A binder at this site had to cover a hydrophobic patch while negotiating the charges around it. On the target, a DUF6894 family protein from Bradyrhizobium, aromatic and aliphatic side chains gathered where a helix met the strands, bordered by an acidic loop and by the helix's own arginines and glutamate.

Target sequence: MAFAGMPRYYFDIENGEPYRDEVGEDLTDDQAAWRTALRLSREIEDRLAPGGTWRVQVSNSRQVTVFKIEIKSEWVEVKPPH

Starting nanobody: QVQLVESGGGPVEAGGSLRLSCAASGRTDSLYVMAWFRQAPGKEREFLSVLILSNGRSSIADSVKGRFTMSRDPAKITVYLQMNGLKPEDTAVYYCAASSLRLGRFNPSEELYDDWGQGTQVTVSS

Here is the predicted structure of the unmutated complex.
């Protein structure tokens, strides 16, 4: 039985330690993969503290990267006033 | 509120196998993932495995890959941890956890899991 089914997308995440998505999700197209990535990024935003960096990389089953999202926060050094 | 009840723990000889179960009840319709953690005396809680409830796919932590597998009952909100080739260092309390966050499947941080079982003891003798 052959399946010309939905494309599979992989969501690799980095928050200090890399997480490679060996599971993937079957999604209808790149737009559905983008909506999934946005949903994930909203959860990251809710937990983002200053000094953190999150990277989400979405690839298809041919291992081609289709989207990247980077969420970065920084402490900014307070300069003495002149 | 979600309730999680683990079962299937107990004593087992090294090299043996156990299958743990975790049944979820209550307000389970918002859950995205269920996971297994363990904690040996005096150690931090360790992530073992996570399963996506909608499709039954799972991932396993490298430390137990090849020996442990996670699965679910497709008819209800129940997950399993099959543990093979057990070693004395696997002795711990095993916890079931659940999260409504998509992020929980990618970041094995216990603070992403709001619902926890009481745990079941696994004791592996040499």
């Amino acid at each position: 039985m052959a399946f010309a089914g939905m494309p599979r997308y992989y969501f690799d995440i980095e928050n200090g330690e890399p997480y490679r998505d060996e599971v993937g999700e079957d999604l209808t197209d790149d737009q559905a993969a983008w909506r999934t990535a946005l949903r994930l990024s909203r959860e990251i935003e809710d937990r983002l503290a200053p000094g953190g960096t999150w990277r989400v990389q979405v690839s298809n089953s041919r291992q081609v990267t289709v989207f990247k999202i980077e969420i970065k926060s920084e402490w900014v050094e307070v300069k003495p006033p002149h | 509120q979600v309730q999680l009840v683990e079962s299937g723990g107990g004593p087992v000889e090294a090299g043996g196998s156990l299958r743990l179960s975790c049944a979820a009840s209550g307000r389970t319709d918002s859950l995205y993932v269920m996971a297994w953690f363990r904690q040996a005396p005096g150690k931090e809680r360790e992530f073992l495995s996570v399963l996506i409830l909608s499709n039954g796919r799972s991932s396993i932590a490298d430390s137990v890959k090849g020996r442990f597998t996670m699965s679910r009952d497709p008819a209800k909100i129940t997950v399993y941890l099959q543990m093979n080739g057990l070693k004395p260092e696997d002795t711990a309390v095993y916890y079931c956890a659940a999260s409504s966050l998509r992020l929980g499947r990618f970041n094995p941080s216990e603070e992403l899991y709001d619902d926890w079982g009481q745990g079941t003891q696994v004791t592996v003798s040499s």

Numbering is sequential along each chain and follows no antibody scheme. All structures and changes in binding were computed, and none was measured in the lab. The starting nanobody engaged mainly through CDR3, with L103 and F106 on the patch. Each variant was built on the incumbent, the best design up to that point.

## Variant 1: F106Y+L112I

In CDR3, F106 lay against target F11, I13, Y19, D21 and L40, while L112 rested on target R47. The pair of edits was expected to strengthen the complex, and the variant became the incumbent.

Y106 kept most of the ring's packing and added a hydrogen bond to target E25, whereas I112 only grazed R47. Binder N107 and E111 also gained hydrogen bonds, although Y32 and R57 lost contacts. Tyrosine plausibly suited a hydrophobic surface with an acidic rim, but its effect was not isolated.

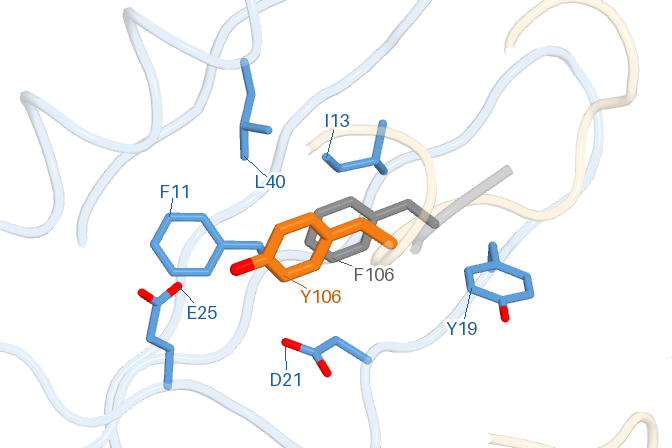
F106Y, with the old side chain gray, the new one orange, and target F11, I13, Y19, D21, E25 and L40 blue. Only one of the repeated predictions is pictured each time, with dashes for its possible hydrogen bonds; the text counts only contacts that most of the models share.

## Variant 2: R57H+R102W+E111D

R57, in CDR2, skimmed target V23. In CDR3, R102 formed a salt bridge with target E25 while lying near the like-charged R39, and E111 touched target N15 and W54. The model suggested that the edits left affinity lower than before.

W102 packed broadly, H57 hydrogen-bonded to target R8, and D111 paired with target R47. These gains may not have repaid the loss of the old E111 contacts and of the bonds from binder R102 and Y106 to target E25.

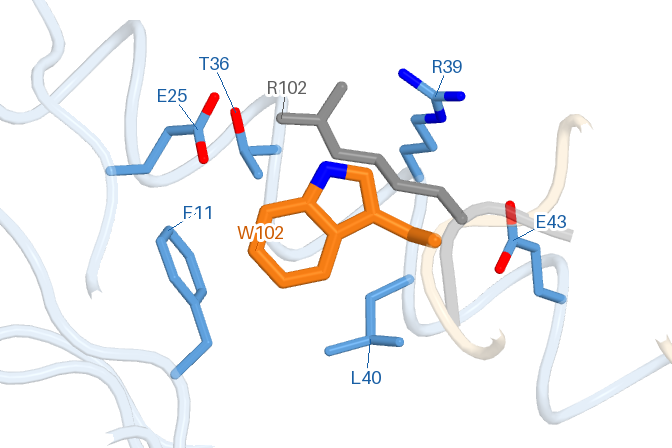
R102W among target F11, E25, T36, R39, L40 and E43.

## Variant 3: Y106I+P108T+D114E

Within CDR3, Y106 covered the patch, P108 leaned on target Y19, and D114 paired with target R47. Against the incumbent, this variant was at a large disadvantage in predicted binding.

I106 still reached the hydrophobic residues but lost target D21 and E25. T108 scarcely met Y19, and E114 found no lasting partner. All three positions gave something up, so the cost may have been shared.

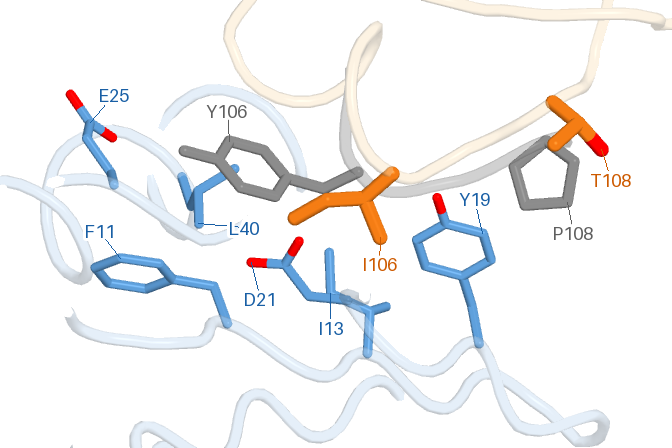
Y106I+P108T with target F11, I13, Y19, D21, E25 and L40.

## Variant 4: E111D+I112L

E111 hydrogen-bonded to target N15 and lay on W54, while I112 brushed target R47. Grafting these edits onto the incumbent loosened its modelled grip.

L112 regained packing against R47, but D111 made only a backbone hydrogen bond to that arginine. Aspartate is one methylene shorter than glutamate, and probably could not reach partners that were useful to this incumbent.

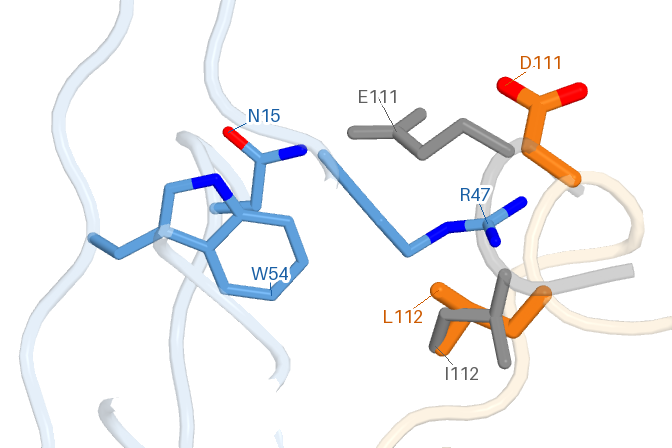
E111D+I112L beside target N15, R47 and W54.

## Variant 5: R105Y+E111D

R105, in CDR3, hydrogen-bonded to the backbone of target G24, and E111 held target N15 and W54. With both edits made, binding was predicted to be much poorer.

Y105 made only glancing contact with target V23, and D111 again traded its partners for a backbone bond to R47. The salt bridges from binder R102 to target E25 and from binder D114 to target R47 also vanished, suggesting a wider disturbance of the loop's polar contacts.

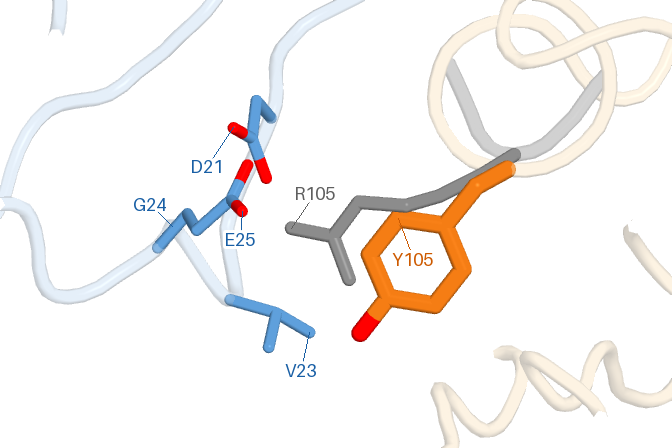
R105Y near target D21, V23, G24 and E25.

## Variant 6: P108M+E111N

P108 sat against target Y19, and E111 against target N15 and W54. With this pair of edits, computed binding went down.

M108 kept the Y19 contact, while N111 was left with a backbone hydrogen bond to target R47. A shorter side chain at 111 was again a plausible cause, although removing proline could also have made the loop floppier.

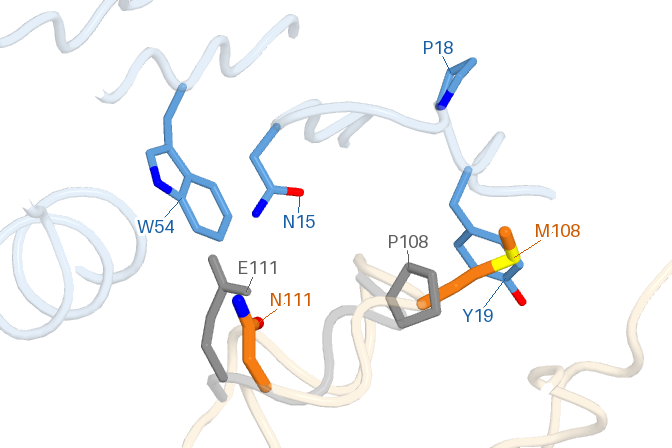
P108M+E111N with target N15, P18, Y19 and W54.

## Variant 7: R57D+N107M+I112D

R57 and I112 lightly touched target V23 and R47, respectively. N107, in CDR3, hydrogen-bonded to the backbone of target I13 and lay against W54. Together, the edits were expected to weaken the complex greatly.

Both aspartates formed salt bridges, with target R8 and R47. M107 kept W54 but lost the backbone bond, and binder E111 let go of its partners. Exposed charges are already well solvated, so pairing them probably offered little compensation.

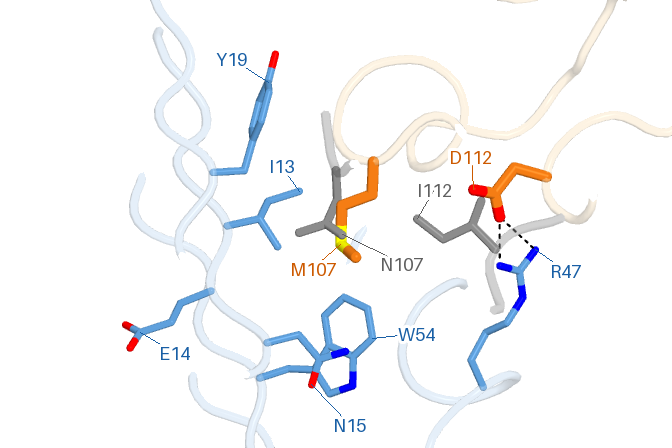
N107M+I112D near target I13, N15, Y19, R47 and W54.

## Variant 8: R102L+N107V+I112L

R102 lay between an attractive charge, target E25, and a repulsive one, target R39. N107 contacted target I13 and W54, and I112 hardly reached R47. The model suggested that these edits left affinity higher than before, and all three were carried forward.

L102 packed against target R39 and L40 and kept the backbone hydrogen bond to E43. V107 settled on target I13 and Y19, and L112 on R47. Less repulsion and more nonpolar packing apparently outweighed losing the salt bridge and binder E111's contacts with target N15 and W54.

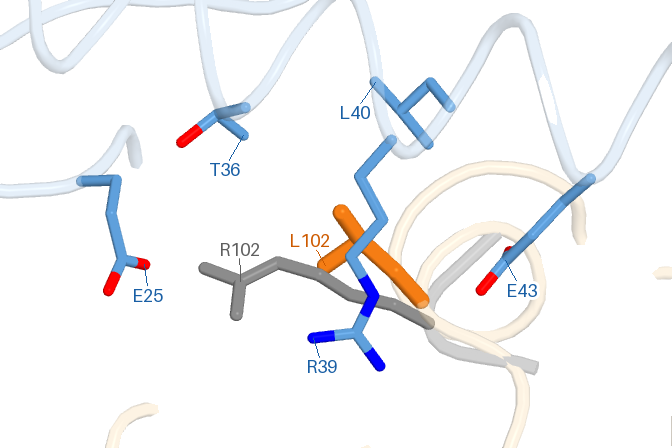
R102L among target E25, T36, R39, L40 and E43.

## Variant 9: S58T+V107N

S58, in CDR2, grazed target V23, while V107 covered target I13 and Y19. In predicted binding, the advantage went to the incumbent by a wide margin.

T58 stayed as peripheral as serine had been, but the restored N107 only skimmed target I13, Y19 and W54, without recovering its old hydrogen bond. Lost packing at 107 was the likelier cause, though neither edit was tested alone.

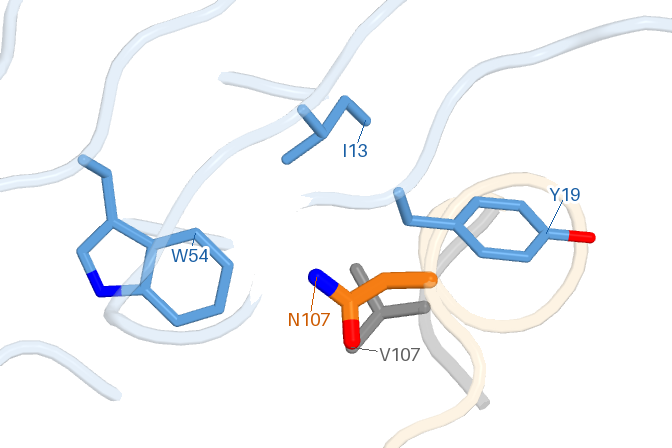
V107N beside target I13, Y19 and W54.

## Variant 10: R57K+L112V

R57 now touched target V23 and paired with D26, close to the like-charged R8. L112 lay on target R47. Grafting in these edits left the modelled grip about unchanged, so the incumbent stayed.

K57 lost V23 and D26, and V112 nearly lost R47, which gained a salt bridge with binder D114. Either that bridge compensated, or these outlying contacts contributed little.

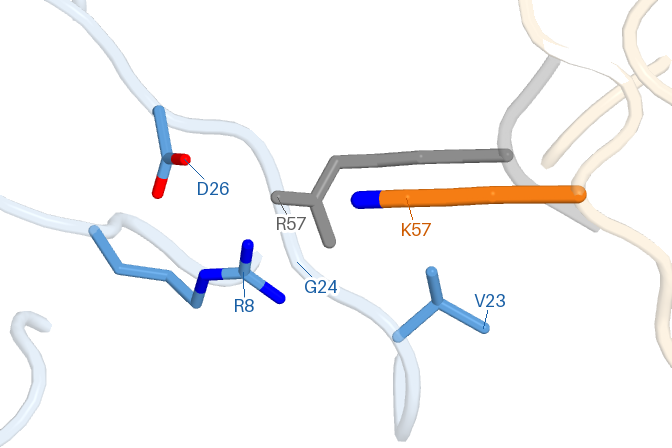
R57K near target R8, V23, G24 and D26.

## Variant 11: R105I+V107I+L112S

R105 now formed a salt bridge with target D21, V107 lay on target I13 and Y19, and L112 on R47. If all three edits were made, the prediction was for far poorer binding.

Neither I105 nor S112 held a stable contact. I107 extended to target W54, while binder L103 lost both W54 and I44. The larger residue may have displaced its neighbour from the patch, compounding the losses at the edges.

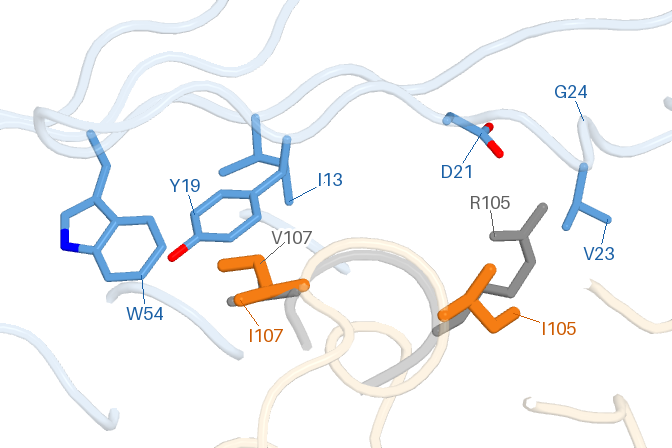
R105I+V107I with target I13, Y19, D21, V23, G24 and W54.

## Variant 12: L102T+Y106L+L112E

L102 packed against target R39 and L40, Y106 against F11, I13, D21 and L40, and L112 against R47. With these edits, computed binding fell sharply.

T102 hydrogen-bonded to target R39 and E43, E112 paired with R47, and L106 touched the same residues as tyrosine. However, binder L103 lost target W54, and binder V107 lost target I13. New polar bonds seemed a poor exchange for close hydrophobic packing.

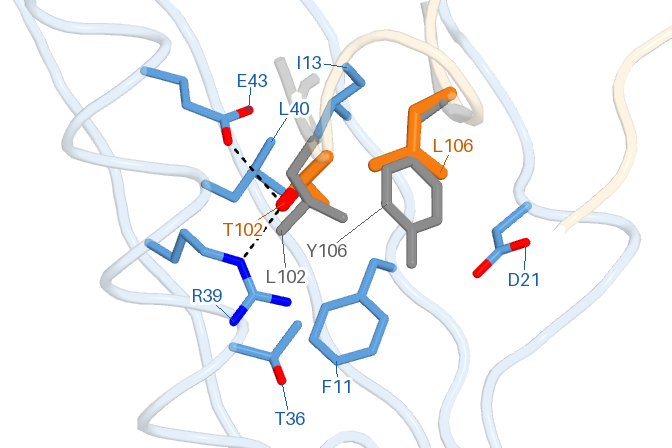
L102T+Y106L among target F11, I13, D21, R39, L40 and E43.

## Variant 13: R105Y+E111D

The edits of variant 5 returned on a different incumbent, where R105 paired with target D21 and E111 made only a backbone hydrogen bond to target R47. Here they were expected to strengthen the complex, and both were kept.

D111 preserved the backbone bond, and Y105 merely brushed target V23. Elsewhere, binder Y32 in CDR1 gained packing and a hydrogen bond with target R39, while binder R57 left target R8 for E25. The edited residues' own contacts did not explain the gain, which may have come from these shifts. The reversal probably arose because the contacts sacrificed in variant 5 were already gone.

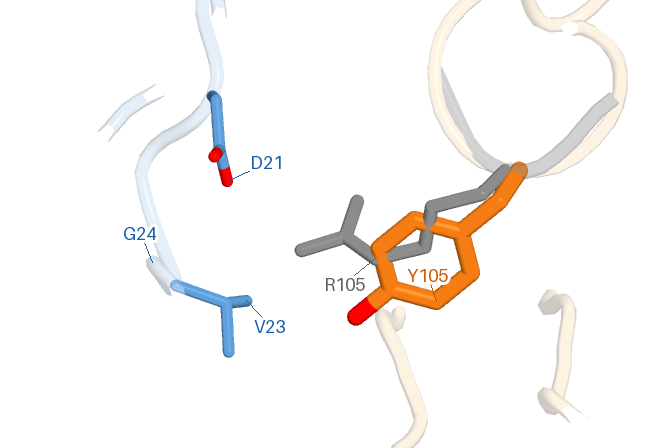
R105Y beside target D21, V23 and G24.

## Variant 14: R57E+L102G

R57 bonded to target G24 and E25. L102 lay on target R39 and L40, with its backbone bonded to E43. The model suggested that the edits left affinity far lower than before.

No reliable binding arrangement emerged, so new contacts could not be read. Glutamate might have been repelled by the acidic loop, and glycine would both remove packing and loosen CDR3.

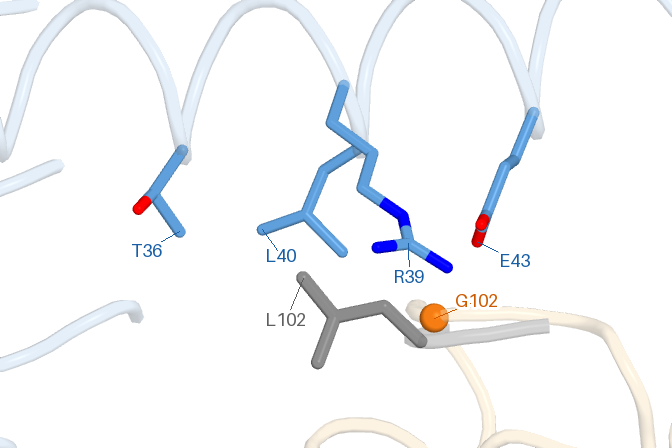
L102G, laid onto the incumbent's pose, with target T36, R39, L40 and E43.

## Variant 15: S100G+Y106W+P108Y

In CDR3, S100 skimmed target R39 and E43, Y106 occupied the patch, and P108 rested on target Y19. Set against the variant, the incumbent held a large advantage in predicted binding.

W106 added hydrogen bonds to target D21 and the F11 backbone, and Y108 kept Y19. Binder Y32 lost its hydrogen bond, and binder R57 drifted back toward target R8. The contacts alone hardly explained so large a drop. Adding glycine while removing proline may have made the loop costlier to hold in shape.

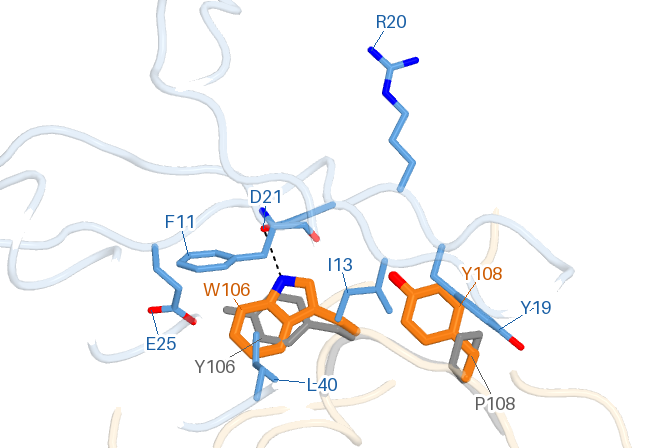
Y106W+P108Y with target F11, I13, Y19, D21, E25 and L40.

## Variant 16: L103V+Y105D+Y106L

L103 nestled among target I13, L40, I44 and W54, with its backbone bonded to E43. Y105 grazed target V23, and Y106 covered the patch around target F11. Grafting these edits onto the incumbent greatly loosened its predicted grip.

The variant could not be placed on the target with confidence. Shrinking both central side chains probably underfilled the patch, and D105 would have brought negative charge toward the acidic loop.

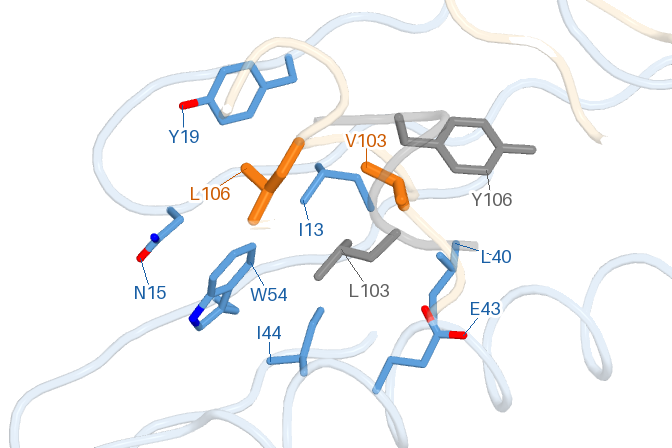
L103V+Y106L, laid onto the incumbent's pose, with target I13, Y19, L40, E43, I44 and W54.

## The final design and its lessons

The best design was variant 13, predicted to bind far better than the start. It carried R102L+R105Y+F106Y+N107V+E111D, with position 112 back at leucine.

Final sequence: QVQLVESGGGPVEAGGSLRLSCAASGRTDSLYVMAWFRQAPGKEREFLSVLILSNGRSSIADSVKGRFTMSRDPAKITVYLQMNGLKPEDTAVYYCAASSLLLGYYVPSEDLYDDWGQGTQVTVSS

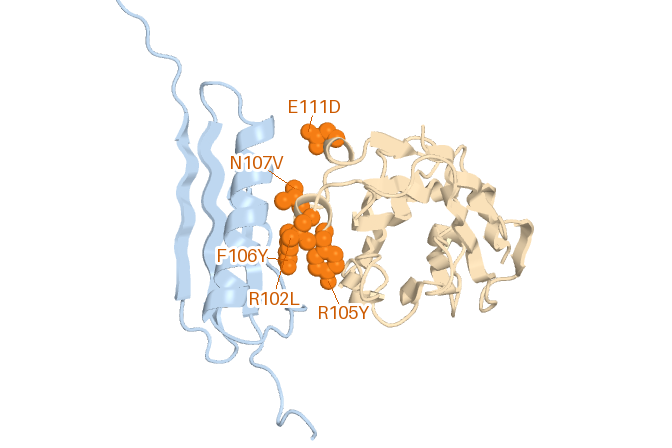
The final complex, with the target pale blue, the binder pale orange, and side chains that differ from the start as orange spheres.

The predictions favored a hydrophobic CDR3 core. Leucines at 102 and 103 lay against the target helix, their backbones bonded to target E43. Tyrosine at 106 covered target F11, I13 and L40, while valine at 107 and proline at 108 met target Y19. Around this core, binder Y32 and L112 lay along the target's arginines, and binder R57 and K65 paired with target E25 and E22. Tyrosine at 105 with aspartate at 111 was favored only after 102, 107 and 112 had changed.

Because edits always came in groups, preferences at single positions remained inferences. Within that limit, the predictions argued against shrinking 102 or 103, swapping Y106 for an aliphatic residue or tryptophan, returning 107 to a polar side chain, replacing P108, or pointing acids at the acidic loop. Above all, they favored keeping the central packing over trading it for extra salt bridges at the rim.